Biochemist: A phenylalanine near the end of the target chain offers an aromatic ring beside a patch of aliphatic side chains. The target is an HTH deoR-type domain-containing protein from Eubacteriales, and its partner is a 76-residue helical minibinder.

Target: MDANWRREAIVEILRQRGKVRAKELAERFQVTRQTIYHDVEVLSLHYDLCTEPGRNGGIYLLNPKRHRRECLSCTQVEVLQQILESLTDERKEIVQSVLDDFSSP

Starting binder: SSPIVILLLILLDPALRYLGLFQEEKDPRVRRRYKRKVRYLMRVMRYFAKDKEQVSKKERRQFRRALRRIEKALQQ

Computed backbone of the complex, before any changes:
Amino acid sequence: MDANWRREAIVEILRQRGKVRAKELAERFQVTRQTIYHDVEVLSLHYDLCTEPGRNGGIYLLNPKRHRRECLSCTQVEVLQQILESLTDERKEIVQSVLDDFSSP
Amino acid sequence: SSPIVILLLILLDPALRYLGLFQEEKDPRVRRRYKRKVRYLMRVMRYFAKDKEQVSKKERRQFRRALRRIEKALQQ
């Protein structure tokens, strides 16, 4: 089975079903769990994939139907950085945290 | 407008975008993640809205009204 076809199918399964266990994907595609974890690693380069460990864990997309970025614009980041320069201590740390969380693609 | 008011207006944008995603999302786990992002931004905005030097009483009232509308929408 071509790994690219399996990876596309994994994404579609996650979009339709939400959180799915690696064991279920391994059984569906007749591969090892190690192969599924490698697929998740590769897919994480292009998608916001999340993995939760444990008995209630699984693999899911953070925003399965997102087609546009949900971050601050370049202009908004630039303005926040200018405002950051006038802030000190806790206020500066809070704005930096927002920039860290919402400015990266 | 003051730098803090500008900051508040900028933070409203991603908060409203995540609220829209929350309202459209059917998966409860993904809905909770969007809700947390909205509430995180709301907490930051409430913190800065307390700046009496840079945020007028009228501006603070209007802004708090907007936040209450967002909070109500998150409960639906």
């Amino acid at each position: 089975m071509d790994a690219n076809w399996r990876r596309e199918a994994i994404v579609e399964i996650l979009r339709q079903r939400g959180k799915v266990r690696a064991k279920e994907l391994a059984e569906r595609f007749q591969v090892t769990r190690q192969t599924i974890y490698h697929d998740v690693e590769v897919l994480s380069l292009h998608y916001d994939l999340c993995t939760e460990p444990g008995r209630n864990g699984g693999i899911y997309l953070l925003n399965p139907k997102r087609h546009r970025r949900e971050c601050l614009s370049c202009t908004q980041v630039e303005v926040l950085q200018q405002i950051l320069e006038s802030l000190t201590d806790e206020r500066k740390e809070i704005v930096q945290s927002v920039l860290d969380d919402f400015s990266s693609p | 407008s003051s730098p803090i008011v500008i900051l508040l207006l900028i933070l409203l944008d991603p908060a409203l975008r995540y609220l829209g995603l929350f309202q459209e999302e059917k998966d409860p786990r993904v809905r909770r993640r969007y809700k947390r992002k909205v509430r995180y931004l709301m907490r930051v905005m409430r913190y800065f809205a307390k700046d009496k030097e840079q945020v007028s009483k009228k501006e603070r009232r209007q802004f708090r009204r907007a936040l209450r509308r967002i909070e109500k929408a998150l409960q639906q």

Structural biologist: That ring is target F102. All the structures and binding changes here come from computation and would take experiments to confirm.

Biochemist: Binder V44, on helix 2, rests against target I94 and V98. What does V44A do?

Structural biologist: It gives a poorer predicted binder than the start, with no reliable placement on the target. Alanine is probably too small to fill that hydrophobic space. The start remains the running best.

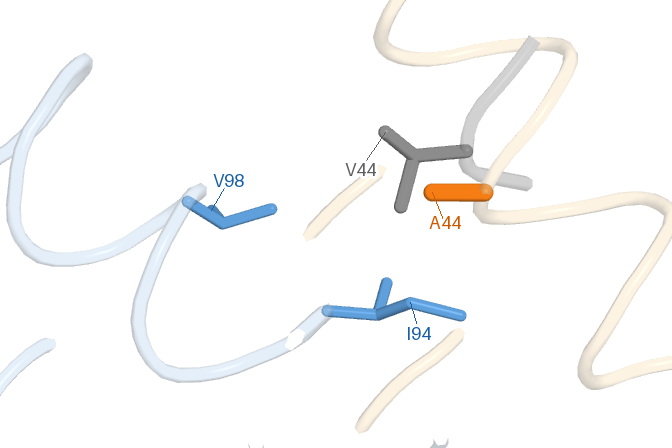
V44A beside target I94 and V98, with the old side chain gray, the new one orange and target residues blue. These views use one predicted model apiece and draw its polar contacts as dashes; the discussion ignores those that don't recur across predictions.

Biochemist: On helix 1, binder Y18 touches target F102. What about Y18I?

Structural biologist: Predicted affinity is much higher, and this mutant becomes the running best. I18 meets both target F102 and E70. Binder R17 now lies against target R69 and hydrogen-bonds to its backbone, while binder L21 reaches target H67. The smaller, branched side chain may let the helix settle closer to that loop.

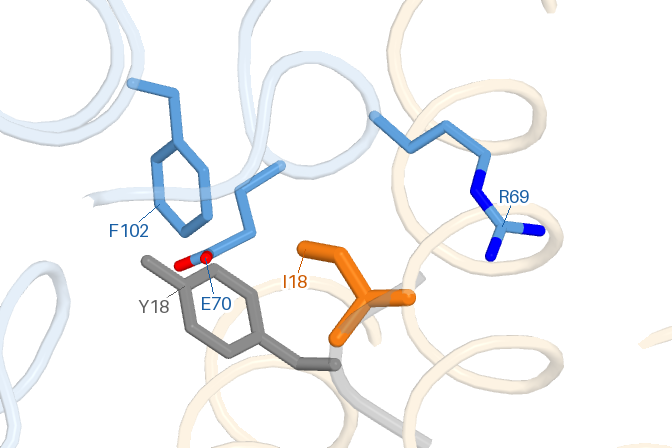
Y18I with target R69, E70 and F102.

Biochemist: With Y18I carried forward, take I10L+L21Y+R33G. I10 contacts target Q76, V79 and L80, and L21 target H67, R69 and E70. R33 touches target D48 and salt-bridges to E70.

Structural biologist: The modelled interaction gets weaker. L10 keeps the same partners, but Y21 retains only target R69, and G33 has no lasting contact. Reduced coverage of the loop could be responsible, though the three effects cannot be separated.

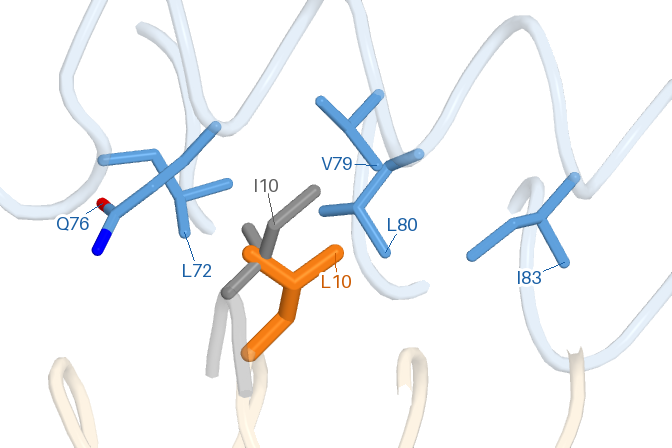
I10L among target L72, Q76, V79, L80 and I83.

Biochemist: Binder L41 sits against target F102. How does L41F fare?

Structural biologist: Predicted affinity is lower. F41 still meets that ring, but binder I18 and K37 lose it, and binder Y40 loses its hydrogen bond to target D101. The extra bulk seems to displace its neighbours.

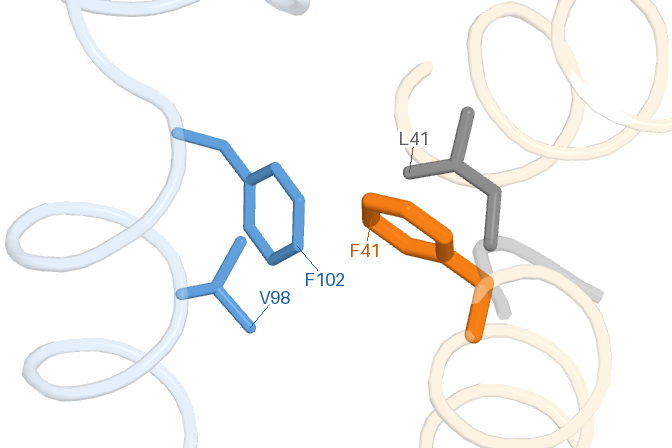
L41F beside target V98 and F102.

Biochemist: And D13N+L41E+F48W? D13 hydrogen-bonds to target Q76, L41 meets target F102, and F48 lies on target R91 and V95.

Structural biologist: That is a far poorer predicted binder, with no dependable bound arrangement. Burying glutamate against the target's ring is a plausible cost, but either accompanying replacement could contribute.

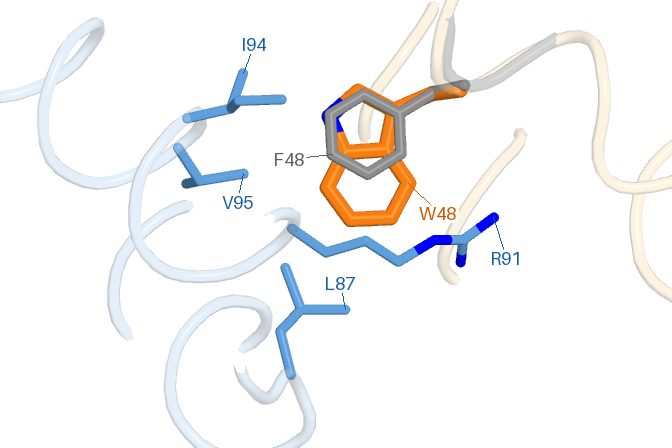
F48W laid onto the earlier design's pose, with target L87, R91, I94 and V95.

Biochemist: Consider I4Q+D13I+K37S. I4 only grazes target L87 and R91, and D13 bonds to target Q76. K37 salt-bridges to target E70 while resting on F102.

Structural biologist: The modelled interaction gets much weaker, and the binder's position becomes uncertain. Isoleucine cannot supply aspartate's hydrogen bond, and serine lacks lysine's charge and reach, so polar anchoring probably suffers.

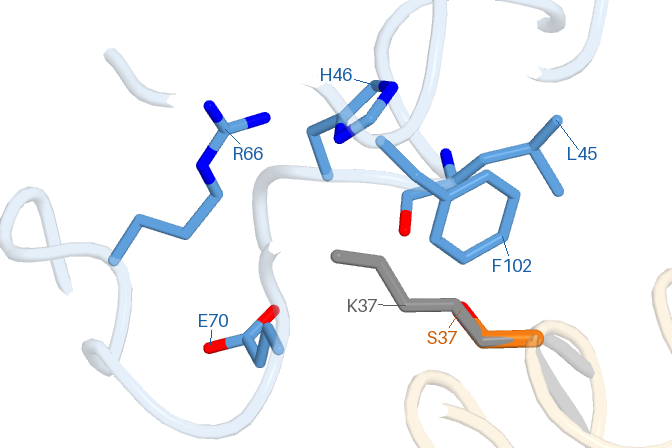
K37S laid onto the earlier design's pose, near target E70 and F102.

Biochemist: Binder Y47 hydrogen-bonds to target E90 and covers E90, R91 and I94. What happens with Y47L?

Structural biologist: Predicted affinity is essentially unchanged, and the running best keeps tyrosine. L47 merely brushes target I94, which suggests that the tyrosine's contacts bring little net benefit.

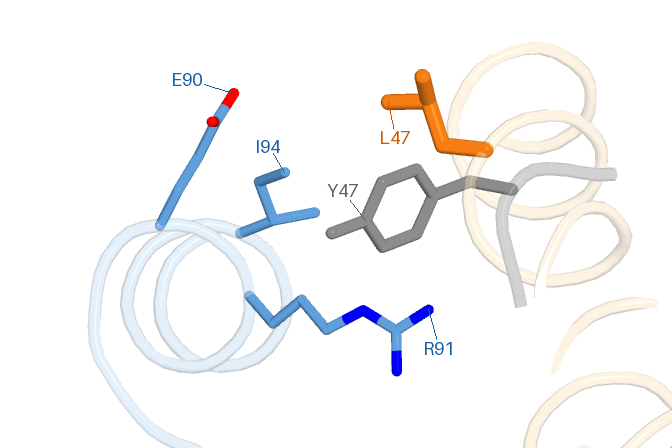
Y47L with target E90, R91 and I94.

Biochemist: What about L21R, where leucine lies along target H67, R69 and E70?

Structural biologist: It is a much poorer predicted binder. R21 forms a salt bridge to target E70, but binder E24 loses its own to target R69. Binder R33 also leaves target D48, and binder Y34 leaves target E70. The new charge pair apparently disrupts more than it adds.

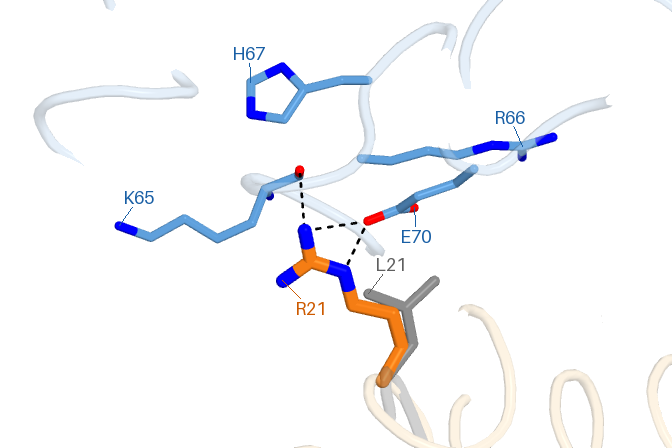
L21R near target H67 and E70, with the old binder laid onto the new pose.

Biochemist: Take L11A+R17V+R33H. L11 skims target L80 and V98, R17 hydrogen-bonds to the backbone of target R69 and C71, and R33 engages target D48 and E70.

Structural biologist: Predicted affinity is far lower. A11 and H33 make no stable contact, and V17 touches target R69 without those hydrogen bonds. Valine's side chain has no donor, so a looser hold on the loop may be part of the cause.

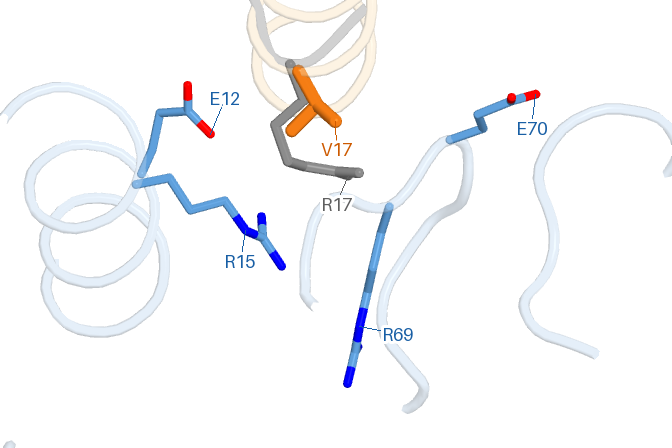
R17V near target R69 and E70, with the old binder laid onto the new pose.

Biochemist: How about I10T+R33N+Y40N? I10 contacts target Q76, V79 and L80, and R33 target D48 and E70. Y40 bonds to target D101 and leans on F102.

Structural biologist: The modelled interaction gets weaker, and the binder shifts. T10 keeps its partners, N33 disengages, and N40 hardly reaches target D101. These smaller polar residues probably cover the surface less well.

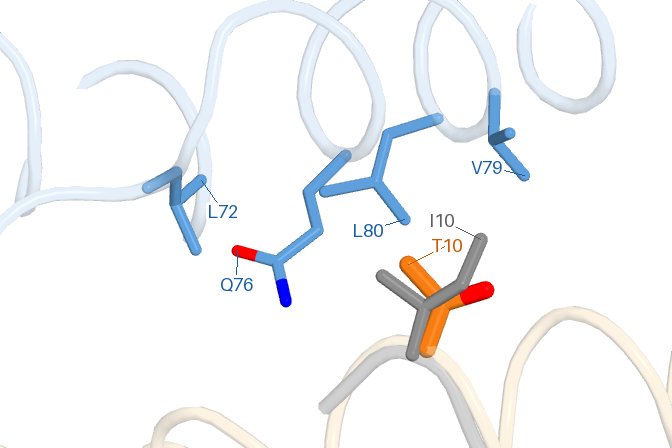
I10T among target L72, Q76, V79 and L80.

Biochemist: Binder R29, on helix 2, touches target C50 and L62. What does R29G do?

Structural biologist: It is about as good a predicted binder, so the running best stands. G29 has no persistent partner, implying that the arginine's contacts are dispensable.

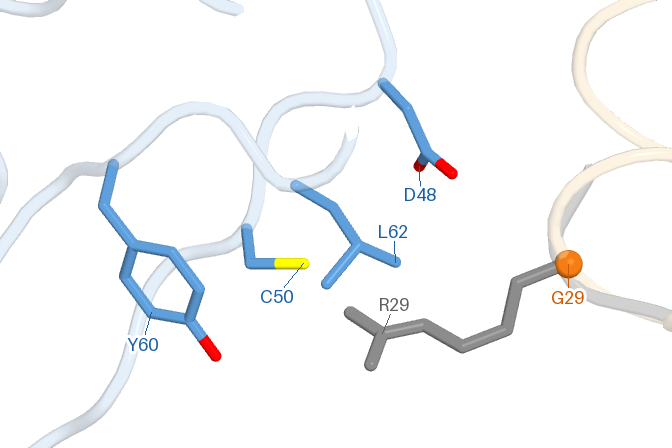
R29G with target D48, C50, Y60 and L62.

Biochemist: And D13L+K37T+L41F? D13 bonds to target Q76, K37 pairs with target E70, and both K37 and L41 touch target F102.

Structural biologist: This mutant has much lower predicted affinity. L13 scarcely meets target Q76, T37 touches target L45 and F102 without the salt bridge, and F41 stays on the ring. L41F is already unfavourable alone, and the missing polar links likely add to that.

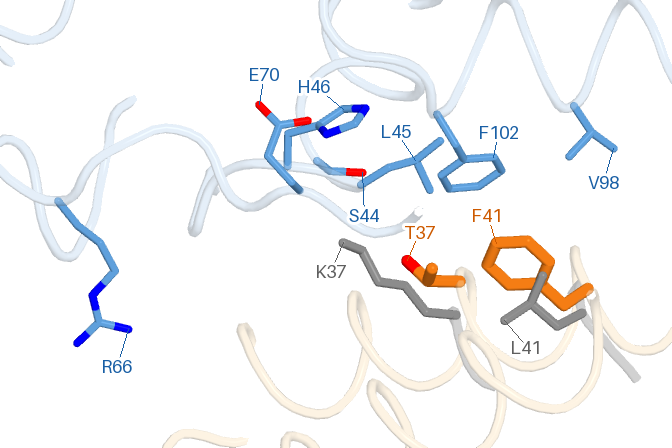
K37T and L41F with target L45, E70, V98 and F102.

Biochemist: What about K37Q alone, at that lysine between target E70 and F102?

Structural biologist: A poorer predicted binder results. Q37 turns to target L45 and hydrogen-bonds to its backbone, while binder R17 loses target R69. Lysine seems to suit this spot by offering both a positive tip for the glutamate and a hydrocarbon stem for the ring.

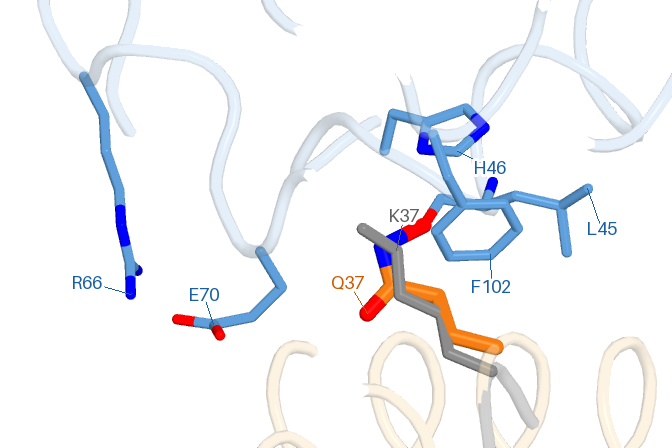
K37Q with target L45, E70 and F102.

Biochemist: Consider L21V+R33Q+K37E. L21 lies along target H67, R69 and E70, and both basic residues pair with that same E70.

Structural biologist: Predicted affinity is lower. V21 and Q33 have no consistent contacts. E37 salt-bridges to target R69, but binder R17 and E24 both lose that arginine. The reversed charge may compete with existing partnerships, though it is not tested alone.

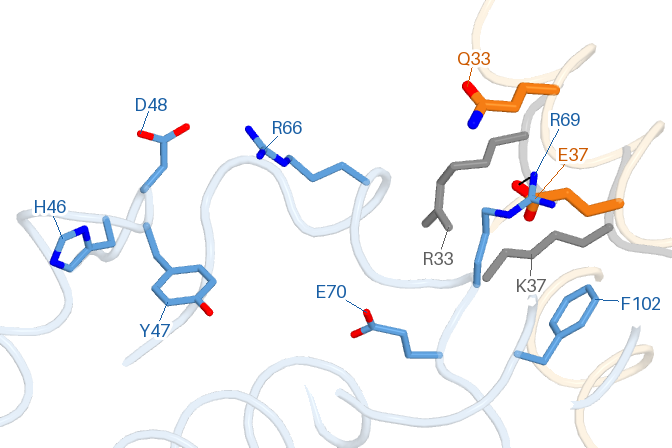
K37E and R33Q with target D48, R69, E70 and F102.

Biochemist: What does L41R do to the leucine's contact with target F102?

Structural biologist: The modelled interaction gets far weaker, leaving no trustworthy placement. A long, charged side chain probably fits badly in this nonpolar space. Together with L41F, that points to limits on both size and polarity.

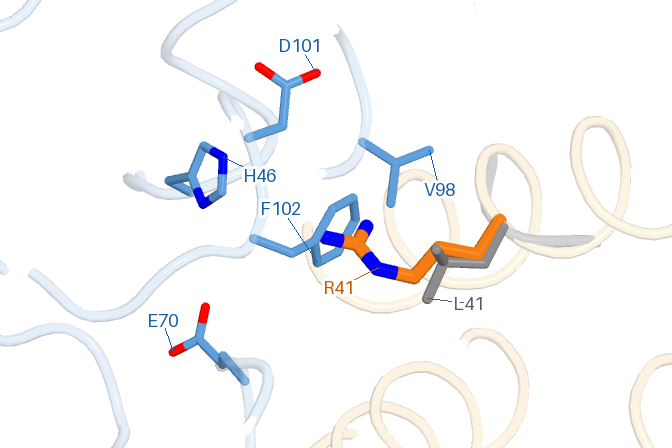
L41R laid onto the earlier design's pose, near target V98, D101 and F102.

Biochemist: And P14L+E25S+D27S? P14, in helix 1, touches target L72. In the binder's loop, E25 has no regular partner and D27 just grazes target L62.

Structural biologist: This is a better predicted binder and becomes the running best. L14 reaches target E70, C71, L72 and F102, while neither serine holds a contact. Binder L11 gains target V98, and binder R17 bonds to target Q76, although binder L21 loses target H67. Leucine plausibly fills more space and regularizes the helix, but the serines may contribute too.

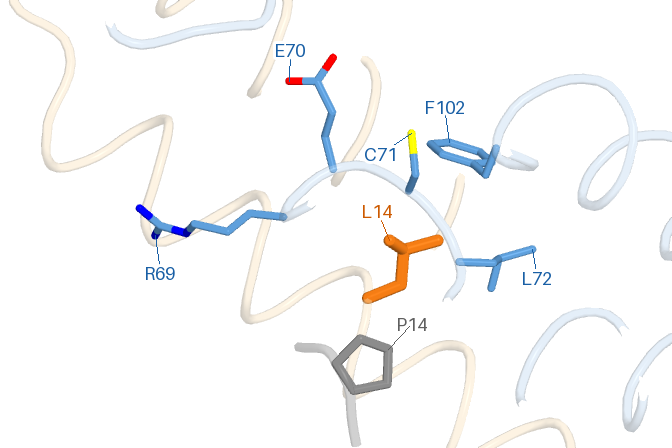
P14L with target R69, E70, C71, L72 and F102.

Biochemist: Which design comes out best overall?

Structural biologist: The one carrying P14L+Y18I+E25S+D27S, a far better predicted binder than the start.

Its sequence: SSPIVILLLILLDLALRILGLFQESKSPRVRRRYKRKVRYLMRVMRYFAKDKEQVSKKERRQFRRALRRIEKALQQ

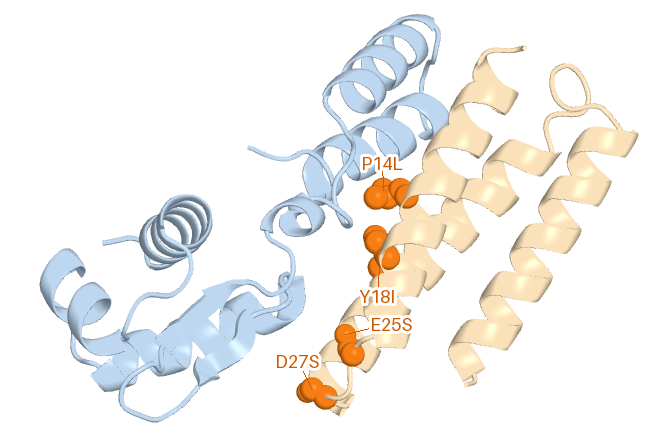
The final complex, with the target pale blue, the binder pale orange and side chains that differ from the start as orange spheres.

Biochemist: So what does this target want from a binder?

Structural biologist: The predictions favour aliphatic side chains around target F102: isoleucine at binder position 18, leucine at 41 and, on evidence from a combined mutant, leucine at 14. Binder V44 covers target I94 and V98. Binder I10, Y40 and F48 extend the interface, though none is tested alone.

Around that core, they favour binder K37 for its charge and reach, and L21 against the target's loop. Less directly, they support hydrogen bonds from binder D13 to target Q76 and from binder R17 to the target's backbone. Binder positions 29 and 47 appear tolerant. The things to avoid are charge or an aromatic ring at 41, shrinking 44, removing the positive charge at 37, and adding salt bridges that displace existing ones.